# A minibinder against a bacterial START domain protein

The starting design was a helical minibinder of 86 residues, resting its first and fourth helices and the adjoining loops against a START domain-containing protein from an uncultured bacterium.

Target: MAIIVVLTLAHFGWKYSGSNEWEKLGEKNGVTVYAMKVRGSSVKKFRAVWKINTTLSKFATWVNDTKSTAMRRNTGLHDLRILERQGDKVIWSAYKQPIVEFLKPREFVIRTELSQNPKTKELLYTVKGFPNRIPEDDCCVRVPVMDNYWKLTPLKNGEVEVEWFCDMELGGAVPYVLQNKVMPEGMFNFARRVQKFVDQDKYKNAKVAWVLEPQPAPAVAN

Starting binder: GLSPEAQRLIFLAKTLMFQVRVLHGFDDEDPEAWRKMAEAARLLAAATDNPDKRRRFLELAEAAANGTEDLMAIAYDLYEIEREPD

Co-folded model of the target and the binder:
């Protein structure tokens, strides 16, 4: 009785705490990670910022490469199913992600969308969860909340600044204390691998017709 | 049976795969992460009677020990091979 009451109070105390402000967690290998505890949520939101050398078309091609064996090896996504494609900008898909042997894998049902601001050339890749789009698979826990994005901002020196935002709840019996502690490390480690992913030889000549590339920096002026 | 230390090492191998599955990743700048991955792969090789699985686990152990492949890709491959029927 008393232990259950204390744990219940601690859970709701944590859930409704939070500054609603971004806190820098650290910087490793050029990647800076931030977290924000929002009142009303047991899990934190996370944001990573770093720079890569890529064309925007390479990135767009990489994130849409849904049939590549390298995609699985790079991201760990299993059983990827394409539910619908709407041109080359919007993909509806489902996939699974194992976590621990004694917990069911997570099943994601998502809509991904690529778009670009034509003035700034900023490329946006959103990943939004639609957990009710298809029936649940008995194998798995359907992820109830996912609202992620990647924002690529061309810089004057030819680099691209990447902002990766993660807001998701994995559902089921995943302890939020564990998720909140280990998520930043995963973001540090994945973010710095992205350069290698876009540099894969199969994307060397990637061109996406609607994607505008920034103009090269002038050689003698500016 | 297996010694308590061997049982602990088998448990640690599964714990490494746990870390991969939660999307936390491993810090491939940390030599300990590489050593643990190589050790996990060798334990999985020792635990299977399937010679094809054993060969593939040992290849991944060598890749981890030498740093010749992406660390997380090794972890994902270990998970997939383990799931295959014996």
């Amino acid at each position: 009785m008393a232990i259950i009451v204390v744990l219940t109070l601690a859970h709701f105390g944590w859930k409704y705490s939070g500054s609603n402000e971004w806190e820098k967690l650290g910087e490793k290998n050029g990647v800076t990670v931030y977290a924000m505890k929002v009142r009303g949520s047991s899990v934190k939101k996370f944001r990573a910022v770093w720079k890569i050398n890529t064309t925007l078309s390479k990135f767009a091609t990489w994130v849409n490469d849904t049939k590549s064996t390298a995609m699985r090896r790079n991201t760990g996504l299993h059983d990827l199913r394409i539910l619908e494609r709407q041109g080359d900008k919007v993909i509806w898909s489902a996939y699974k992600q194992p976590i621990v042997e004694f917990l069911k894998p997570r099943e994601f049902v998502i809509r991904t969308e690529l778009s670009q601001n034509p003035k700034t050339k900023e490329l946006l890749y959103t990943v939004k969860g639609f957990p009710n789009r298809i029936p649940e698979d008995d194998c798995c826990v359907r992820v109830p909340v996912m609202d992620n994005y990647w924002k690529l901002t061309p810089l004057k020196n030819g680099e691209v600044e990447v902002e990766w935002f993660c807001d998701m709840e994995l559902g089921g019996a995943v302890p939020y204390v564990l998720q909140n502690k280990v998520m930043p490390e995963g973001m540090f480690n994945f973010a710095r691998r992205v350069q290698k992913f876009v540099d894969q030889d199969k994307y060397k000549n990637a061109k996406v017709a609607w994607v505008l590339e920034p103009q090269p920096a002038p050689a003698v002026a500016n | 049976g297996l010694s308590p230390e061997a049982q602990r090492l088998i448990f640690l191998a599964k714990t490494l795969m746990f870390q991969v599955r939660v999307l936390h990743g491993f810090d491939d700048e940390d030599p300990e992460a590489w050593r643990k991955m190589a050790e996990a792969a060798r334990l999985l090789a020792a635990a299977t009677d399937n010679p094809d699985k054993r060969r593939r686990f040992l290849e991944l152990a060598e890749a981890a020990a030498n740093g010749t492949e992406d660390l997380m890709a090794i972890a994902y491959d270990l998970y997939e091979i383990e799931r295959e029927p014996d």

Helix 1 lay along the target's Ile99, Val100 and Glu101 and reached Val182. Acidic binder loops faced the target's Arg192, Arg193 and Lys196, while helix 4 covered the target stretch from Arg73 to His78. Every structure and binding outcome here was computed by a predictive model, not measured. Each trial was compared with the parent, the best design up to that point.

## Helix 1 and the loop after it

The first trial was K14F, and the parent was predicted to remain the better binder. The binder's Lys14 had packed against the target's Glu101 and formed a salt bridge with it. Phenylalanine could not supply that charge, which may be why the variant found no reliable placement.

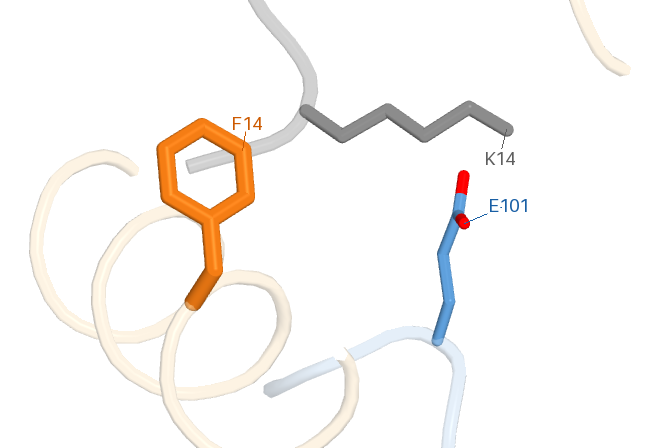
K14F overlaid on the parent's pose beside target Glu101, with the old side chain gray, the new one orange and target residues blue. The close-ups each come from a single predicted structure, whose polar contacts are dashed; the discussion ignores those that don't recur across predictions.

Then came H24W, which greatly improved predicted binding. The binder's His24 had only grazed the target around Val182 and Glu185, and Trp24 made no lasting target contact. Elsewhere, binder Phe11 gained packing on target Glu101, binder Met72 on target Asn74, and binder Tyr76 on target Arg72, while leaving Thr75. The benefit seemed indirect, perhaps from the larger ring changing how the binder's helices settled. H24W was carried forward.

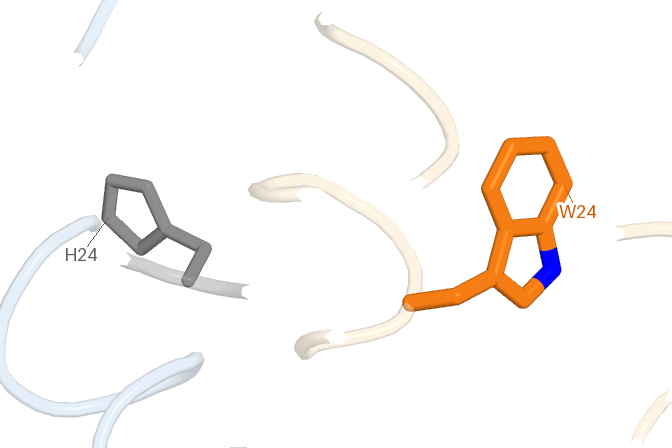
H24W, with the old binder overlaid on the new pose and no target residue near enough to draw.

For the G25A variant, the modelled interface bound far worse. Like the glycine, the binder's Ala25 only brushed the target near Glu185 and Asn189. Binder Arg21 gained a salt bridge to target Glu101, but binder Asp27 lost its bridge to target Arg192, and binder Glu29 its hydrogen bond to target Asn29. Restricting a flexible glycine may have displaced this loop.

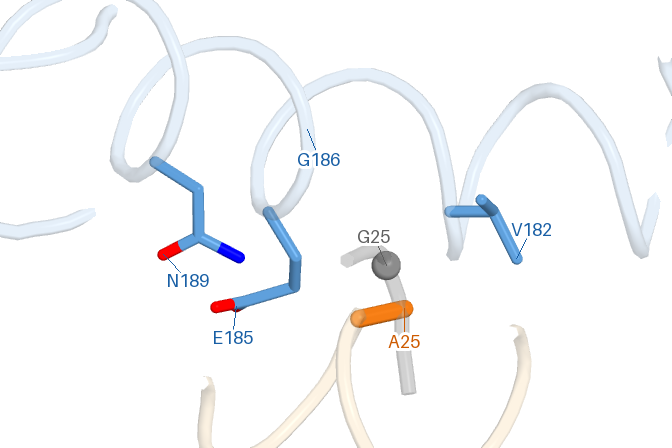
G25A beside target Val182, Glu185, Gly186 and Asn189.

## Helix 4 and the acidic loops

When Y76H was made, predicted binding was comparable, so the parent stayed. The binder's Tyr76 had packed on the target's Arg72, Arg73, Gly76 and His78. Histidine gave up Arg72, kept the rest and hydrogen bonded to the backbone of target Leu77, apparently an even trade.

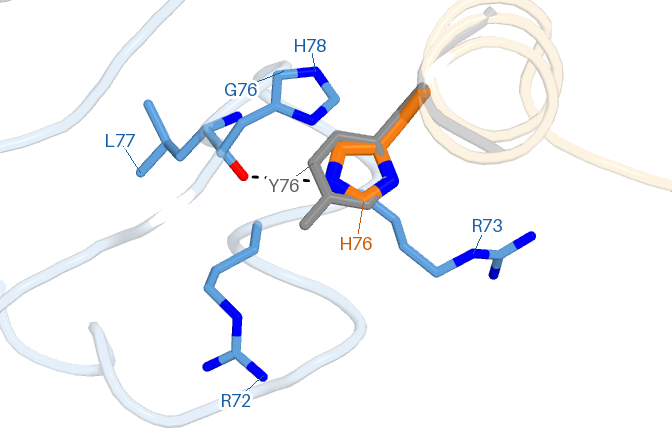
Y76H among target Arg72, Arg73, Gly76, Leu77 and His78.

With G25A/F26D, the complex seemed more tightly bound in the model. The binder's Ala25 now packed on target Glu185 and made a backbone hydrogen bond to Asn189. Where binder Phe26 had hardly reached the target, Asp26 made a backbone hydrogen bond to Arg193, and binder Asp28 gained packing and a salt bridge there too.

Since G25A alone had hurt, F26D evidently made the difference, plausibly by adding negative charge beside the target's arginines. It was never tried without Ala25, however. Both substitutions joined H24W in the new parent.

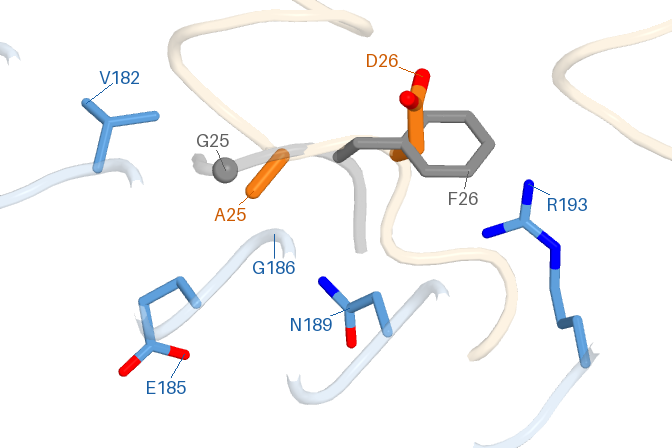
G25A/F26D beside target Glu185, Asn189 and Arg193.

Incorporating A75R left predicted affinity about the same. The binder's Ala75 had made no steady contact, whereas arginine reached the backbone of target Pro98 and formed a salt bridge with Glu101. But the binder shifted, and its Asp26 and Asp27 lost their bonds to target Arg193 and Arg192. Gains on one side seemed to cancel losses on the other, and the parent was kept.

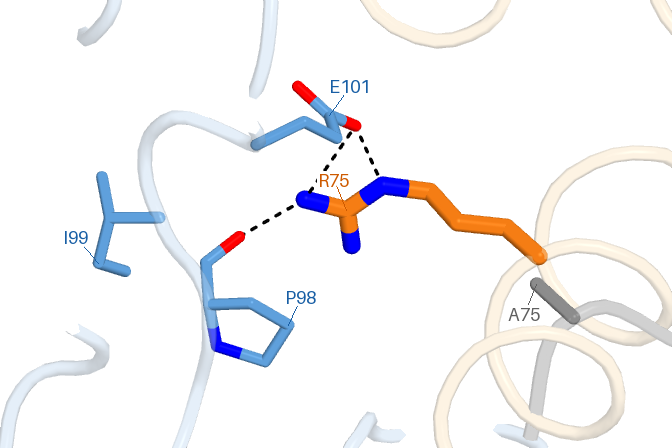
A75R near target Pro98, Ile99 and Glu101.

D70E/A73E left the parent the far better binder by prediction. The binder's Asp70 had formed salt bridges with target Arg193 and Lys196 and packed on Lys196 and Phe197, while binder Ala73 had rested against target Arg73. The variant could not be placed with confidence, and this trial alone could not apportion the blame.

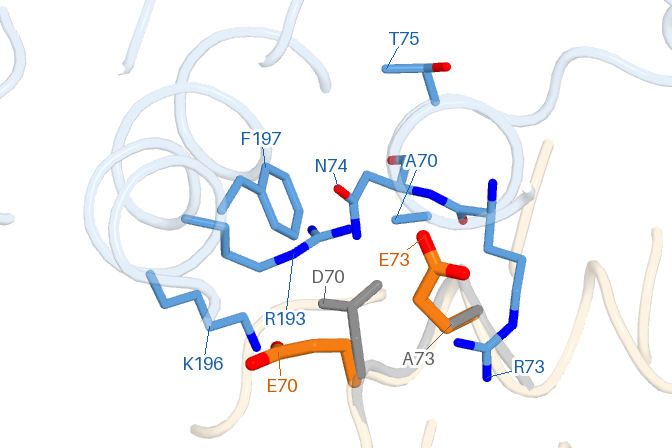
D70E/A73E overlaid on the parent's pose near target Arg73, Arg193, Lys196 and Phe197.

Next was D70E alone, which sharply worsened predicted binding. The binder's Glu70 kept the salt bridge to target Lys196 but lost Arg193 and the packing on Lys196 and Phe197. The binder's 26–29 loop shed contacts as well. With the charge unchanged, the likely problem was glutamate's extra methylene, in a site that suited aspartate's shorter reach.

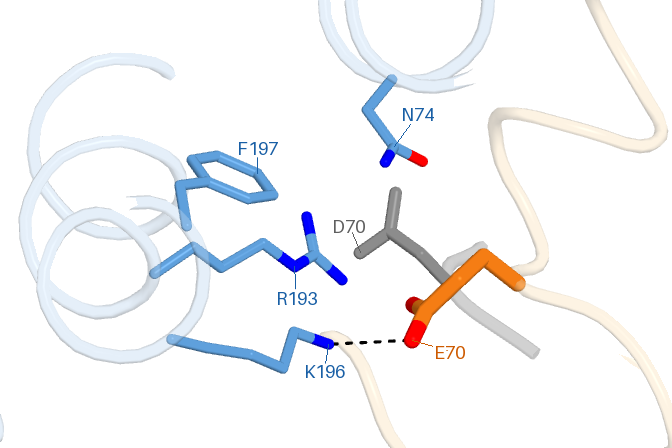
D70E beside target Asn74, Arg193, Lys196 and Phe197.

For the V22F/D70E variant, the computed interface bound worse. The binder's Phe22 packed on target Val182, which valine had only skimmed, but binder Glu70 again held only Lys196. The pose moved, and binder Ala25 and Asp26 lost their backbone hydrogen bonds. The setback was smaller than with D70E alone, so the added hydrophobic contact may have partly compensated.

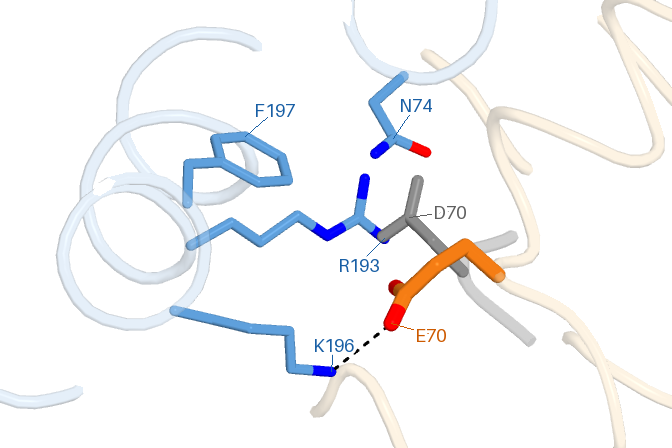
The D70E substitution of V22F/D70E, near target Arg193, Lys196 and Phe197.

## The face of helix 4

When Y76R/E80A was made, predicted binding was much poorer, and no dependable pose emerged. The binder lost both the Tyr76 ring, which had lain across the target's Arg72 to His78 stretch, and Glu80's hydrogen bond to target His78. Putting arginine beside two target arginines may have added repulsion, though neither substitution was tested alone.

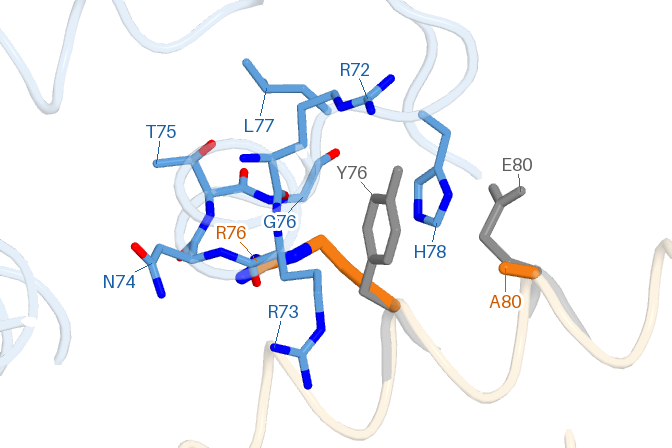
Y76R/E80A overlaid on the parent's pose along target Arg72 to His78.

With Y76H/D77S, the modelled complex seemed far more loosely bound, and its arrangement was uncertain. The binder's Asp77 had packed on target Arg73 and formed a salt bridge that neutral serine could not replace. Because Y76H had been tolerated, suspicion fell on D77S, although that earlier test used a different parent.

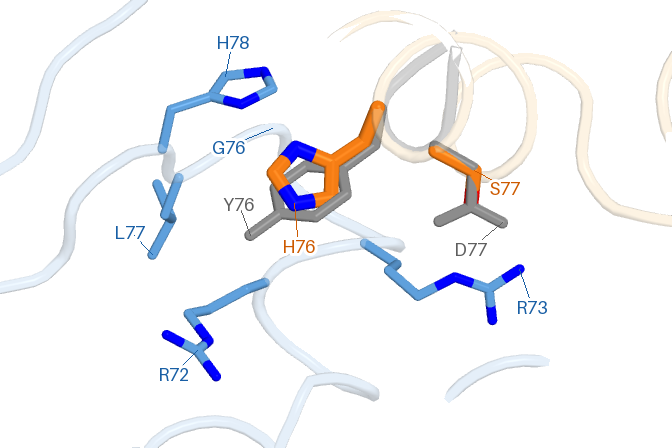
Y76H/D77S overlaid on the parent's pose near target Arg72, Arg73 and His78.

Incorporating M72Q/R83K greatly reduced predicted affinity. The binder's Met72 had packed on target Asn74 and Thr75, but the more polar glutamine lay against Arg193 instead, and binder Ala25 and Asp26 lost their backbone hydrogen bonds. Binder Lys83 preserved the arginine's salt bridge to target Asp79. The contacts therefore pointed toward position 72, without isolating it.

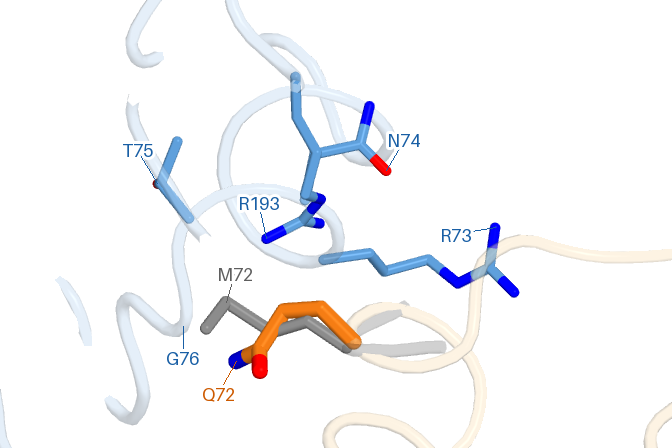
The M72Q substitution of M72Q/R83K, near target Asn74, Thr75 and Arg193.

Against M72F/Y76H, the parent was predicted to be much the better binder. The binder's His76 made the same contacts as when tried alone. Binder Phe72 left target Asn74 and Thr75 for Asn189 and Arg193, and the backbone hydrogen bonds from binder Ala25 and Asp26 to those residues disappeared. A polar and an aromatic replacement had now strayed similarly, suggesting that methionine's flexible shape mattered beyond its hydrophobicity.

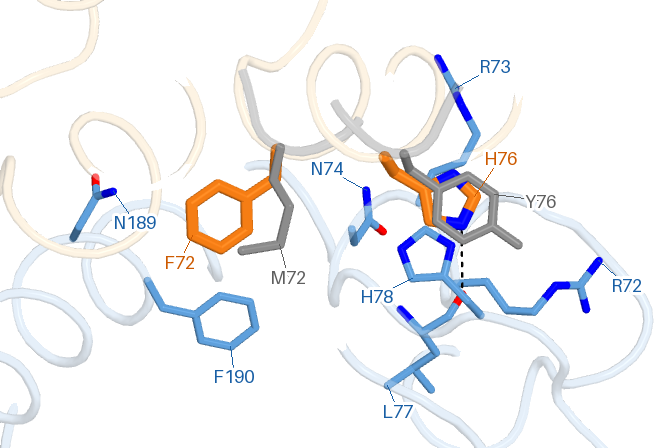
M72F/Y76H near target Arg73, Asn74, His78 and Asn189.

Then came A73I/D77E, which worsened computed binding by a wide margin. The binder's Ile73 still packed on target Arg73, but binder Glu77 no longer held that arginine. Binder Tyr76, Tyr79 and Glu80 all lost their packing on target His78. Either the bulkier isoleucine or the longer acid could have lifted helix 4 away.

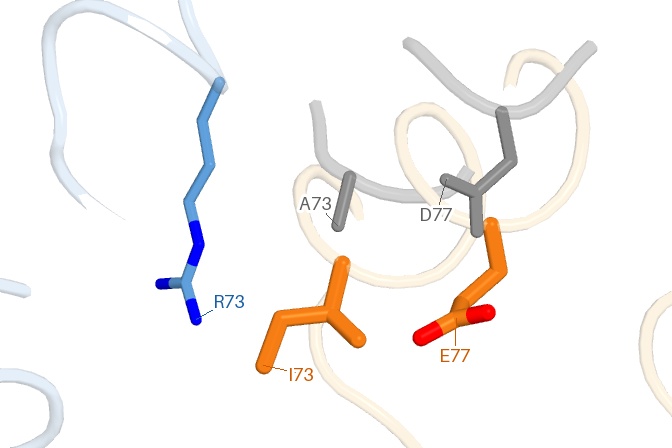
A73I/D77E beside target Arg73.

## Around the target's Arg73, Glu101 and Glu185

For the E69Q/D77W variant, the interface was predicted to bind far worse, with no trustworthy pose. The binder's Glu69 and Asp77 had each formed a salt bridge with target Arg73. Both charges were now gone, and although tryptophan can stack on arginine, it apparently offered no adequate replacement here.

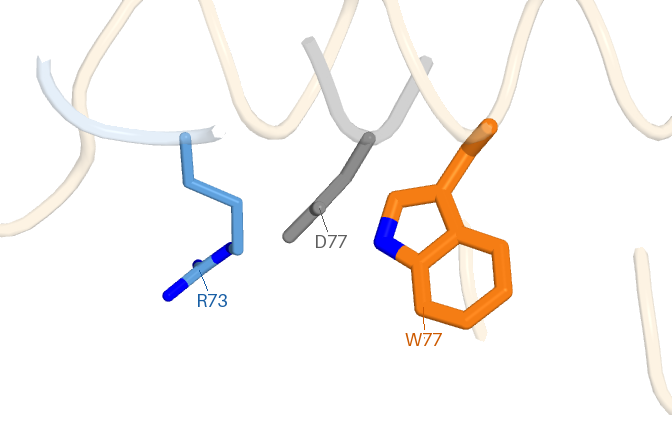
The D77W substitution of E69Q/D77W, overlaid on the parent's pose beside target Arg73.

When K14M/A25D was made, expected binding was much poorer, and the model could not settle on a placement. Methionine removed the binder's salt bridge from Lys14 to target Glu101, as phenylalanine had earlier. Aspartate put a negative charge where binder Ala25 had packed on target Glu185. Either change could have contributed.

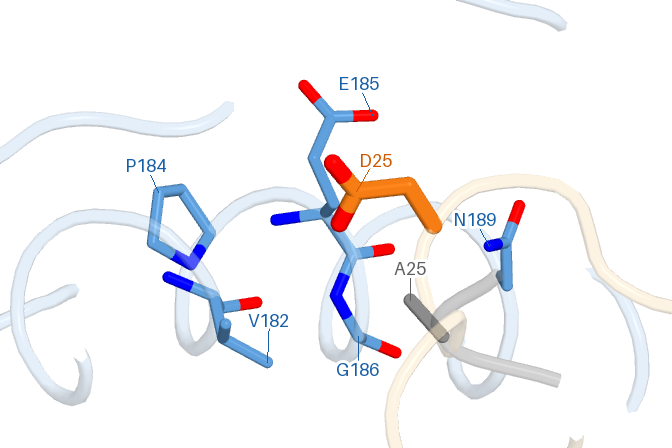
The A25D substitution of K14M/A25D, overlaid on the parent's pose near target Glu185 and Asn189.

With A73E alone, the complex seemed far more loosely bound by prediction, and again lacked a reliable pose. An acid facing target Arg73 might sound attractive, but the binder's Ala73 already packed against that residue, with binder Glu69 and Asp77 on either side. Glutamate probably crowded the site, a reading consistent with the poor showing of the Ile73 variant.

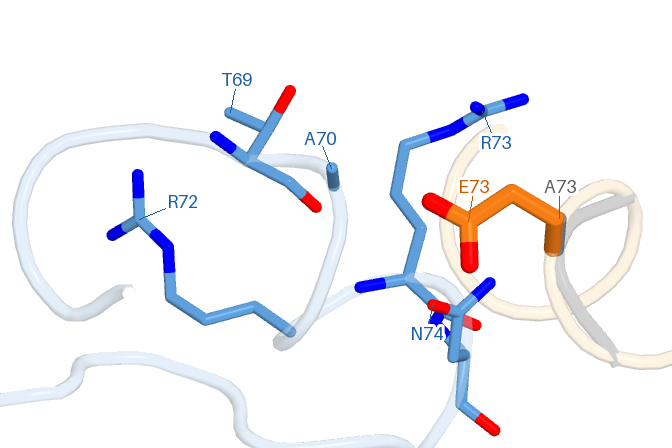
A73E overlaid on the parent's pose near target Thr69, Ala70, Arg72, Arg73 and Asn74.

## What the target wanted

The best design overall carried H24W/G25A/F26D. It was predicted to bind far better than the start, with a confidently modelled interface.

Final binder: GLSPEAQRLIFLAKTLMFQVRVLWADDDEDPEAWRKMAEAARLLAAATDNPDKRRRFLELAEAAANGTEDLMAIAYDLYEIEREPD

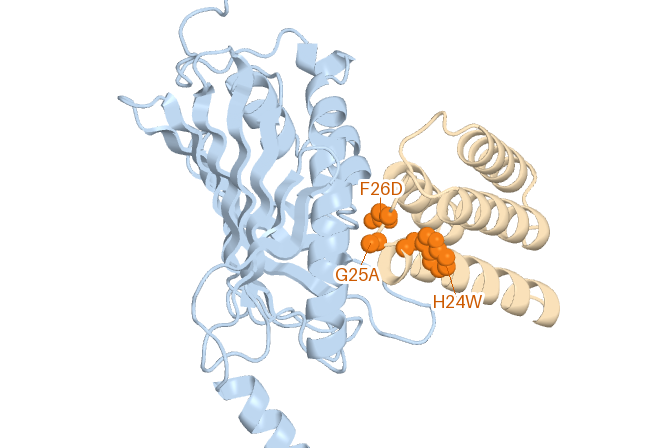
The final complex, with the target pale blue, the binder pale orange and side chains that differ from the start as orange spheres.

The predictions favored an acidic binder loop at positions 26 to 29, facing the target's Arg192, Arg193 and Lys196, with the short Asp70 joining from the other side. Ala25 suited this loop when paired with Asp26. Tryptophan was favored at binder position 24, even without steady target contact. Along helix 1, the model preferred a positive Lys14 opposite target Glu101, and the design retained Phe18 against target Ile99 and Val100.

Around helix 4, the favored arrangement was a small Ala73 between Glu69 and Asp77, all meeting target Arg73. Binder Met72 lay on target Asn74 and Thr75, and binder Tyr76, Tyr79 and Glu80 met target His78, with histidine a tolerated alternative at 76. Several of these preferences rested on paired substitutions and were correspondingly less certain.

The predictions argued against lengthening the binder's Asp70, enlarging Ala73, replacing Met72, or removing the charges at 14 and 77. New contacts brought no predicted gain when they came at the cost of the acidic loop's hold on the target.